# Shaping a nanobody against a RelE/ParE family toxin

The target was a type II toxin-antitoxin system RelE/ParE family toxin from Flavobacteriales: MEYFIEISEEAKANIEEALNYYSVISTSLKDRFEAELSKSIDLLSKNPLQHQIRYRKIRIAFTSVFPYGIHYIVENEYVYIFNILHTKRFFK

The starting binder was a nanobody: QVQLVESGGGSVQAGGSLRLSCAASGNTILIRLVGWFRQGPGKEREGVASISTSRGTTYYTDSVKGRFTISQDNAKNTIYLQMNSLKPEDTAMYFCAGASITIRTGIDPSKYDYWGRGTQVTVSS

Predicted structure:
């Protein structure tokens, strides 16, 4: 079953902030981060229930190389991504 | 920053074919759904076709089914609309649009965040 993805305005801003941060370091690092994050989001469309509920229905999928978590909920056939945060900045 | 640039428009006689391209650049991770829309003179913008960038799932409005094909080249960040068996009623400005969500049918323009400037398609009798 394919799940539909919805990315909140806050999560879009999180993504843009992270991409800008890495782009200041180097173009190759920004490109690597973008590719890894995109792959992680695509995996959620296939198997969003594999990650445990952490609190209040929220699940977190961690990116493999970069220290980011994708914060989301699953309702029906939808994955709602609310935030994409650096792991040291969870819930500040 | 996402940019969408359409190309491939032009004039063609009825029964002819055109291939439209939509080149995406910038933070393309923000684009999970791409749609083609069209607007004829004095008409509202209407959805034509859509494709989910992750799964390649497509949708077509009834008036173009069997004649138009939407496809993607992820290596080039490009979405194509192959238009065959063109009719005068296909005459319109065609727009490429992108959204950060996926939906089963991508014909609602209010769901799209990013828009190209459009490319004109004119089909003469």
């Amino acid at each position: 079953m394919e799940y539909f993805i919805e990315i909140s305005e806050e999560a879009k801003a999180n993504i843009e902030e992270a991409l800008n941060y890495y782009s200041v370091i180097s173009t190759s690092l920004k490109d690597r981060f973008e590719a890894e994050l995109s792959k992680s989001i695509d995996l959620l469309s296939k198997n969003p229930l594999q990650h445990q509920i952490r609190y209040r229905k929220i699940r977190i999928a961690f990116t493999s190389v970069f220290p980011y978590g994708i914060h989301y909920i699953v309702e029906n056939e939808y994955v709602y991504i609310f935030n994409i945060l650096h792991t040291k900045r969870f819930f500040k | 920053q996402v940019q969408l640039v359409e190309s491939g428009g032009g004039s063609v006689q009825a029964g002819g074919s055109l291939r439209l391209s939509c080149a995406a650049s910038g933070n393309t991770i923000l684009i999970r759904l791409v749609g083609w829309f069209r607007q004829g003179p004095g008409k509202e913008r209407e959805g034509v076709a859509s494709i989910s960038t992750s799964r390649g799932t497509t949708y077509y409005t009834d008036s173009v089914k069997g004649r138009f094909t939407i496809s993607q080249d992820n290596a080039k960040n490009t979405i194509y609309l192959q238009m065959n068996s063109l009719k005068p009623e296909d005459t319109a400005m065609y727009f490429c649009a992108g959204a950060s969500i996926t939906i089963r049918t991508g014909i609602d323009p209010s769901k799209y965040d990013y828009w190209g400037r459009g490319t004109q398609v004119t089909v003469s009798s």

The site spanned the target's N-terminal strand and two helical stretches, around Lys12 to Leu19 and Glu34 to Asp42. The binder's CDR1 loop lay against the helices, CDR3 ran along the strand, and CDR2 reached target Glu2. Numbering is sequential along each chain, with no antibody scheme.

All structures and effects on binding were computed from a model's assessment of the interface, and none was measured. Each mutant was compared with the reference, the best design up to that point.

## 1. Position 114

The first mutant had methionine in place of Tyr114, a CDR3 residue that grazed target Lys12. It scored below the reference. Methionine made no lasting target contact, although so faint an original contact hardly explained the loss.

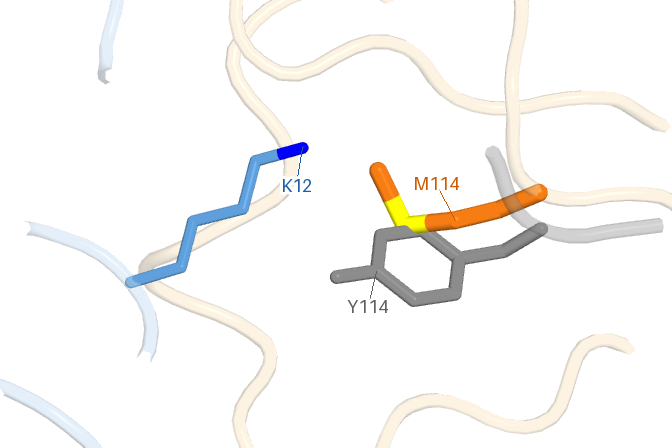
Methionine in place of Tyr114 near target Lys12, with the old side chain gray, the new one orange and the target blue. Throughout, dashed lines are the polar contacts of just the one model drawn; the text goes by what most predictions agree on, which may be fewer bonds.

## 2. Position 32

Isoleucine went in place of Arg32 in CDR1, which packed against target Ile7, hydrogen-bonded to Ser38 and formed a salt bridge with Asp42. Predicted affinity fell. The model could not place this mutant confidently, perhaps because isoleucine offered neither the charge nor the hydrogen-bond donors of arginine.

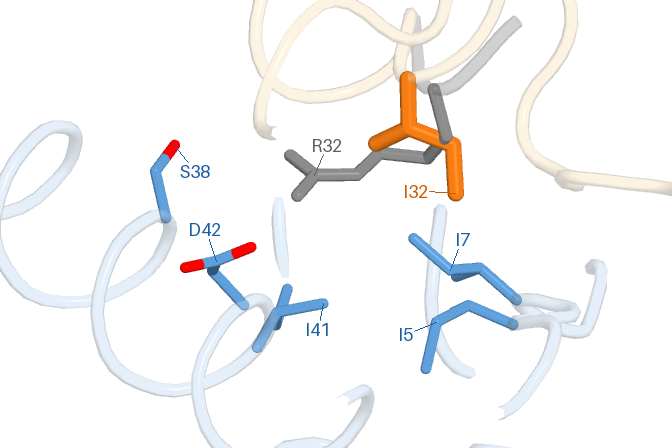
Isoleucine in place of Arg32, with target Ile7, Ser38 and Asp42.

## 3. Position 55

Serine was put in place of Arg55, a CDR2 residue lying against target Glu2 in a salt bridge. Predicted affinity rose, and this mutant became the reference. Serine hydrogen-bonded to Glu2, while binder Ser54 gained a hydrogen bond to target Asp42 and binder Ser100 a backbone bond to target Ile7. The smaller side chain may have let the loops settle closer.

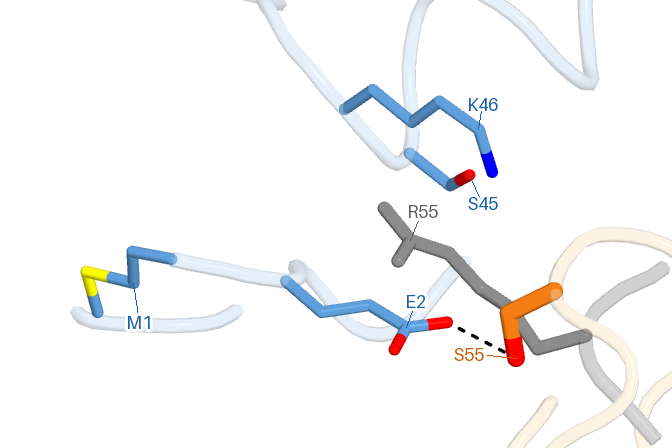
Serine in place of Arg55, with target Glu2, Ser45 and Lys46.

## 4. Position 104

This mutant carried aspartate in place of Arg104 in CDR3, which rested on target Phe4 and paired with Glu77. It scored far below the reference. Aspartate held no steady contact, and the hydrogen bonds gained with Ser55 vanished, although binder Ser100 found target Lys12. A short acid probably suited neither the aromatic ring nor the nearby glutamate.

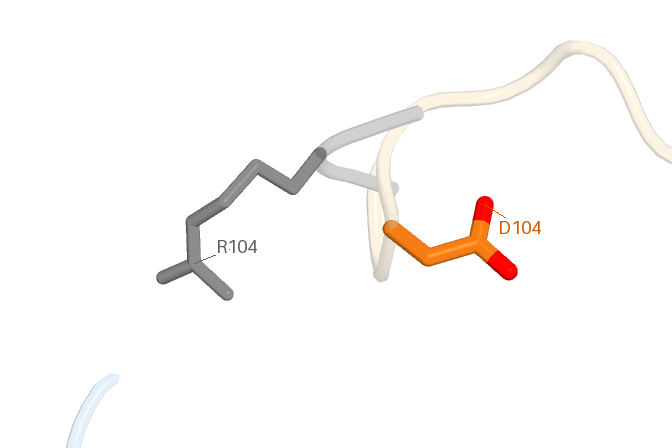
Aspartate in place of Arg104, with the old binder overlaid on the new pose and no target residue near enough to draw.

## 5. Position 104

Serine in place of Arg104 altered the same contacts with target Phe4 and Glu77. By the model, binding became far less likely. Serine still touched Phe4, but the salt bridge disappeared, as did the bonds to target Asp42 from binder Ser54 and to Ile7 from binder Ser100. Avoiding a negative charge was apparently insufficient; length or positive charge seemed necessary.

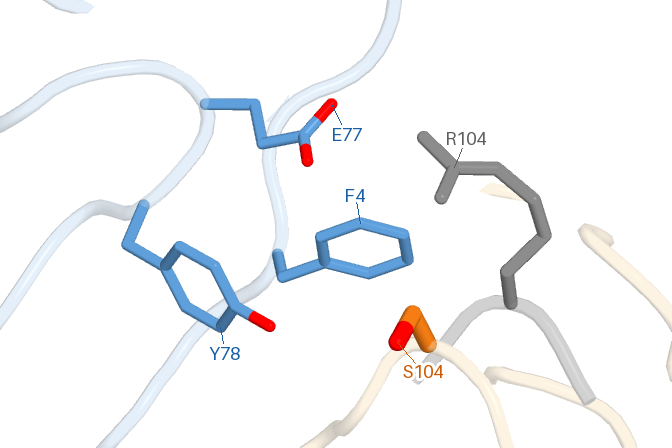
Serine in place of Arg104, with target Phe4, Glu77 and Tyr78.

## 6. Position 52

Isoleucine was introduced in place of Ser52, a CDR2 residue with no stable target contact. The mutant scored above the reference and succeeded it. Isoleucine packed against target Phe4, and binder Arg32 gained a bond to the backbone of target Ser38. Covering the ring with a hydrophobic side chain probably outweighed losing the hydrogen bonds from binder Ser54 and Ser100.

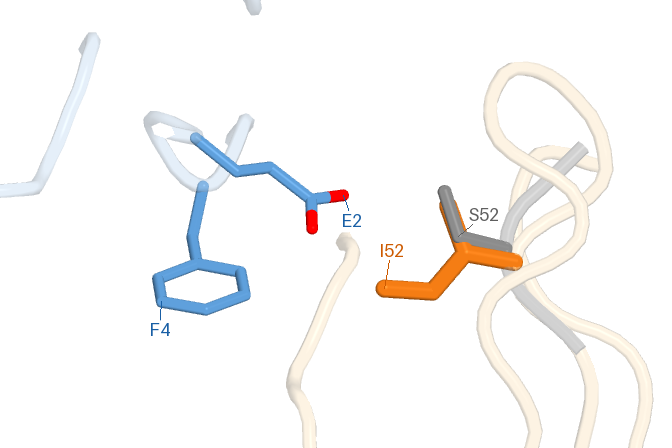
Isoleucine in place of Ser52, with target Glu2 and Phe4.

## 7. Position 28

Next came glutamate in place of Thr28 in CDR1, whose backbone hydrogen-bonded to target Glu34. Predicted affinity dropped. That bond survived, but two negative charges now sat close together and presumably repelled each other. Binder Arg32 also lost its bond to the backbone of target Ser38.

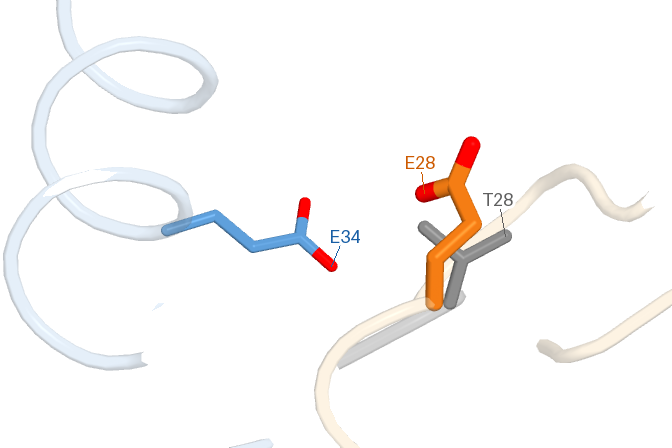
Glutamate in place of Thr28, with target Glu34.

## 8. Positions 26, 32 and 54

This mutant combined serine in place of Gly26, asparagine in place of Arg32 and glycine in place of Ser54. Gly26 had brushed target Lys30 and Glu34, Arg32 had engaged Ser38, Ile41 and Asp42, and Ser54 had leaned on Asp42. The combination scored far below the reference. No reliable pose emerged. Losing the arginine was a plausible cause, given mutant 2, but the replacements could not be separated.

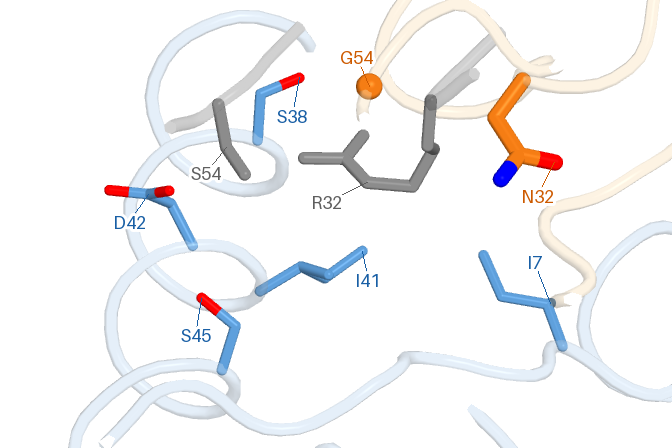
Asparagine in place of Arg32 and glycine in place of Ser54, with target Ser38, Ile41 and Asp42.

## 9. Positions 30, 57 and 101

Isoleucine went in place of Leu30, lysine in place of Thr57 and serine in place of Ile101. Leu30 had packed against target Lys12, Ile15 and Glu16, Thr57 had hydrogen-bonded to Glu2, and Ile101 had touched Glu6. Predicted affinity fell sharply. Lysine paired with Glu2 and serine still met Glu6, but isoleucine reached only Lys12. CDR1's backbone bonds to target Glu34 and binder Ile52's contact with target Phe4 disappeared, suggesting widespread loosening that one new salt bridge could not offset.

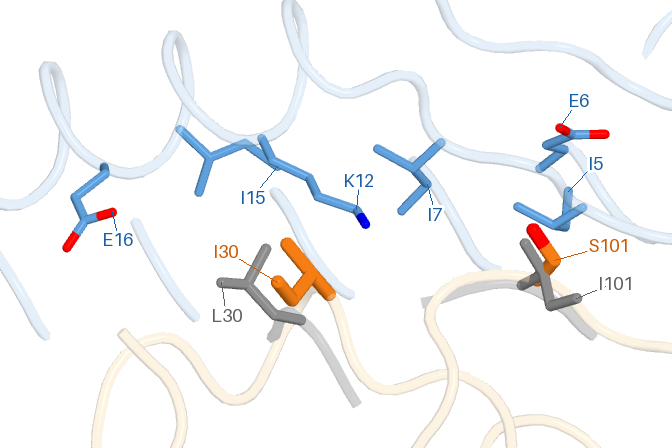
Isoleucine in place of Leu30 and serine in place of Ile101, with target Glu6, Lys12, Ile15 and Glu16.

## 10. Positions 100, 103 and 114

CDR3 received asparagine in place of Ser100, glycine in place of Ile103 and phenylalanine in place of Tyr114. Ser100 had rested on target Ile7, while the other two skimmed Phe4 and Lys12, respectively. The model judged this mutant much less likely to bind. Its pose was uncertain, so contacts could not reveal which replacement mattered.

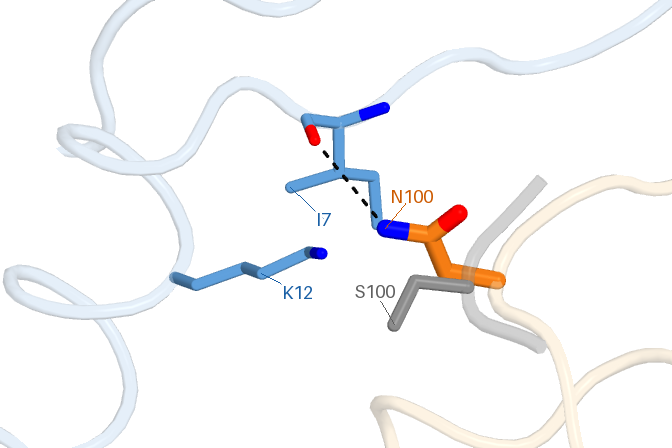
Asparagine in place of Ser100, with target Ile7 and Lys12.

## 11. Position 104

Lysine was tried in place of Arg104, which in the current reference contacted only target Phe4. Predicted affinity was essentially unchanged, and arginine stayed. Lysine also lay against the ring. Together with mutants 4 and 5, this suggested that a long, positively charged side chain was what counted.

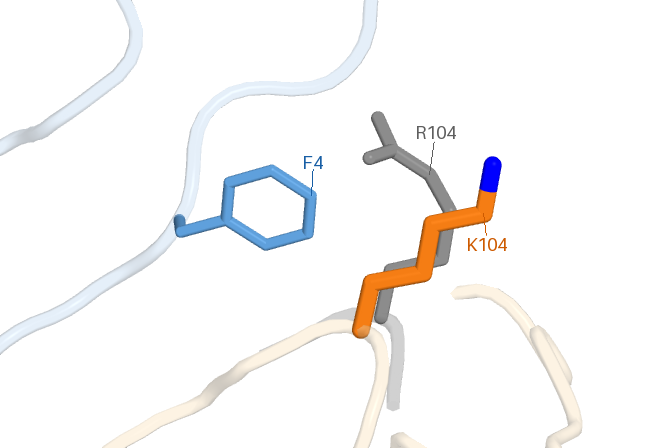
Lysine in place of Arg104, with target Phe4.

## 12. Position 29

Valine went in place of Ile29 in CDR1, which packed against target Ile15, Glu34, Leu37 and Ser38 and made a backbone bond to Glu34. Binding became more likely by the model, making this the new reference. Valine kept all but the Ile15 contact, and binder Ser100 regained its backbone bond to target Ile7. One less carbon may have eased the fit against the helices.

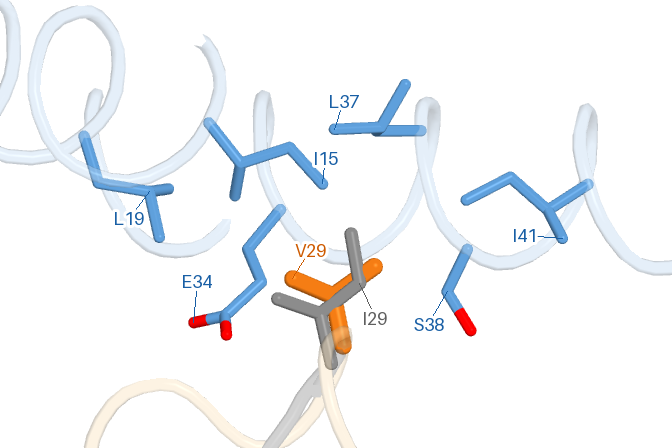
Valine in place of Ile29, with target Ile15, Glu34, Leu37 and Ser38.

## 13. Positions 30, 32 and 101

This mutant had aspartate in place of Leu30, lysine in place of Arg32 and lysine in place of Ile101. Leu30 had covered target Lys12, Ile15 and Glu16; Arg32 had contacted Ile7, Ser38, Ile41 and Asp42; Ile101 had met Glu6. Predicted affinity fell steeply. The model found no convincing pose. An acid beside Ile15 and Glu16 was probably unfavorable, though any of the replacements could have contributed.

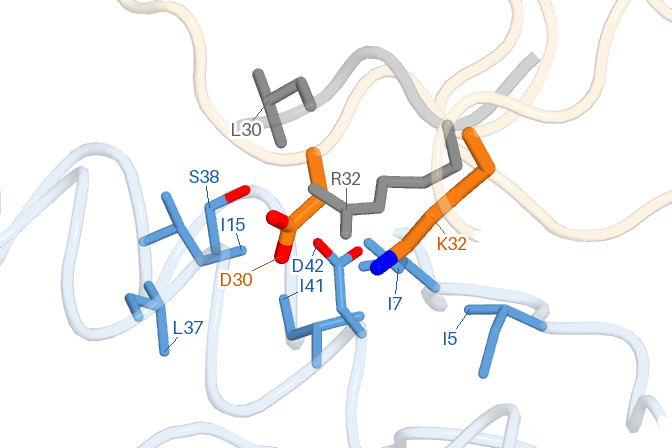
Lysine in place of Arg32 and aspartate in place of Leu30, overlaid on the earlier pose, with target Ile15, Ser38 and Asp42.

## 14. Positions 30, 100 and 101

Lysine in place of Leu30 accompanied alanine in place of Ser100 and valine in place of Ile101. Leu30 had the same three partners, Ser100 had touched target Lys12 and bonded to the Ile7 backbone, and Ile101 had packed against Glu6. The mutant scored far below the reference. The binder shifted: valine spread across target Ile5 to Ile7, but lysine and alanine made only glancing contacts. CDR1 lost target Leu19, Leu37 and Ser38, so extra strand contact apparently could not compensate for weaker helix packing.

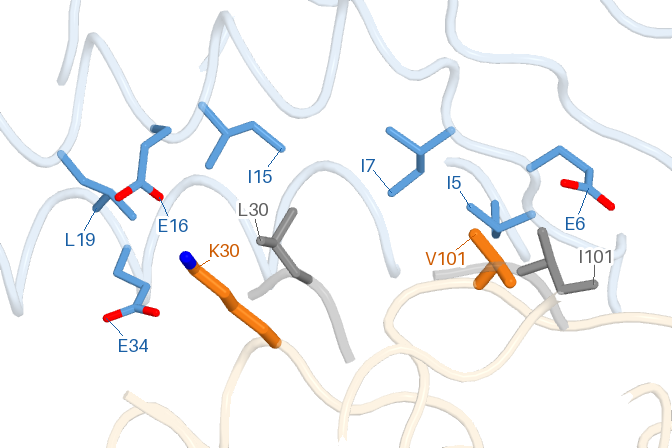
Lysine in place of Leu30 and valine in place of Ile101, with target Glu6, Ile7, Ile15 and Glu16.

## 15. Positions 26, 101 and 103

Alanine went in place of Gly26, asparagine in place of Ile101 and valine in place of Ile103. Gly26 had grazed target Lys30 and Glu34, Ile101 had packed against Glu6, and Ile103 had brushed Phe4. Predicted affinity rose, and all three were carried forward. Alanine made no steady contact and valine still brushed Phe4, while asparagine kept Glu6 and hydrogen-bonded to the target Ile7 backbone. That bond may have helped, although it was not tested alone, and binder Ser100 and Arg32 each lost a hydrogen bond.

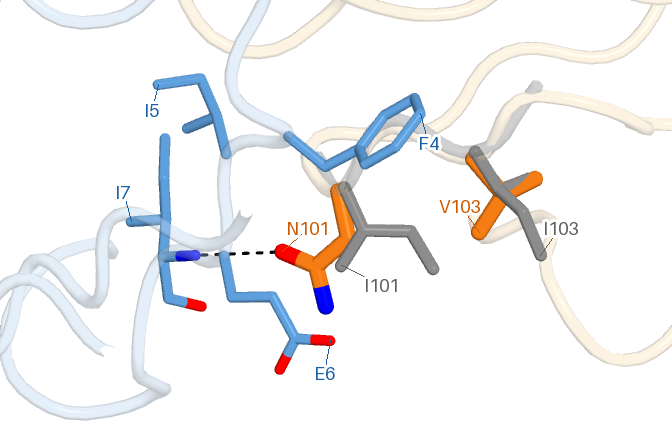
Asparagine in place of Ile101 and valine in place of Ile103, with target Phe4, Glu6 and Ile7.

## 16. Position 30

Threonine alone was put in place of Leu30, still seated on target Lys12, Ile15 and Glu16. The model rated binding far less likely. Threonine made no lasting contact, binder Asn27 left target Leu19, and binder Val29 touched target Ile15 but lost its bond to Glu34. Leucine's nonpolar reach and shape probably anchored CDR1, consistent with mutants 9, 13 and 14.

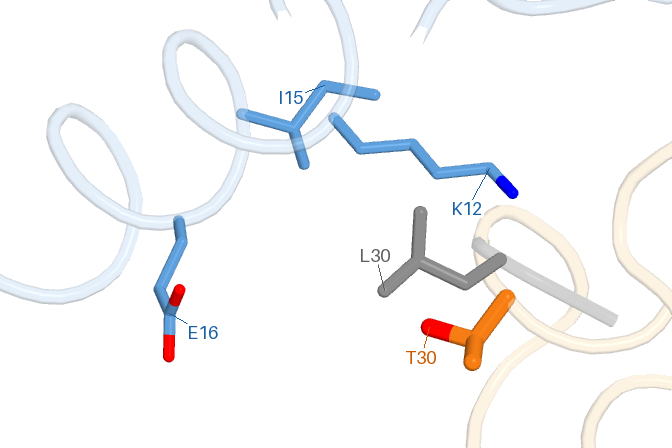
Threonine in place of Leu30, with target Lys12, Ile15 and Glu16.

## 17. Position 100

Aspartate went in place of Ser100, which now only skimmed target Ile5, Ile7 and Lys12. Predicted affinity dropped greatly. Aspartate formed a salt bridge with Lys12, but binder Asp113 lost its own, and binder Leu30 left target Ile15. Despite hydrogen bonds gained by binder Arg32 and Ser54, the new acid seemed mainly to displace useful contacts.

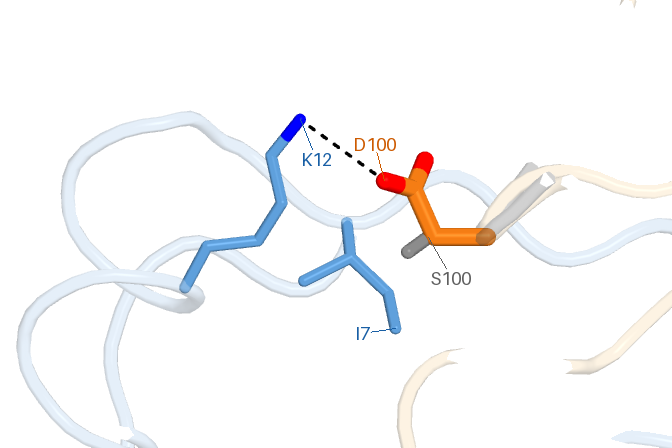
Aspartate in place of Ser100, with target Ile7 and Lys12.

## What the predictions favored

Mutant 15 was the best design overall, scoring far above the start with a confidently predicted interface. It carried Ala26, Val29, Ile52, Ser55, Asn101 and Val103: QVQLVESGGGSVQAGGSLRLSCAASANTVLIRLVGWFRQGPGKEREGVASIITSSGTTYYTDSVKGRFTISQDNAKNTIYLQMNSLKPEDTAMYFCAGASNTVRTGIDPSKYDYWGRGTQVTVSS

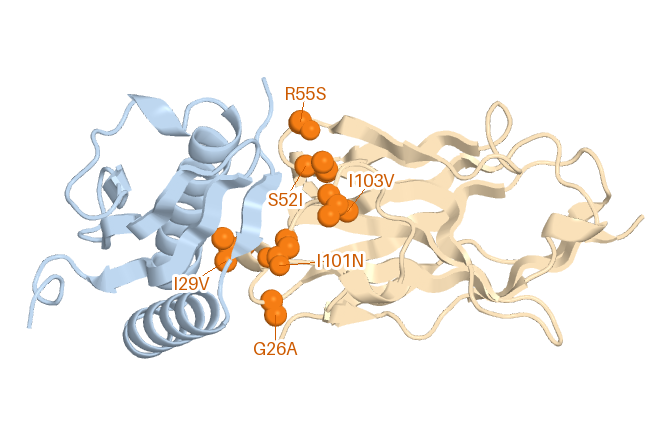
The final complex, with the target pale blue, the binder pale orange and side chains differing from the start as orange spheres.

On the helices, the predictions favored binder Leu30 against target Lys12, Ile15 and Glu16, a compact valine at 29 against Leu37 and Ser38, and binder Arg32 paired with target Asp42. The CDR1 backbone bonded to target Glu34, and binder Asp113 paired with target Lys12.

Along the strand, they favored flanking target Phe4 with a hydrophobic residue at binder position 52 and arginine or lysine at 104. Binder Thr102 and Asn101 supplied hydrogen bonds to the target backbone, while the small hydroxyl side chains at 55 and 57 met target Glu2.

The model disfavored acids at binder positions 28, 100 and 104, a short side chain at 104, methionine at 114, and every mutant lacking Leu30 or Arg32. A new salt bridge was no guarantee of higher predicted affinity when established packing was lost alongside it.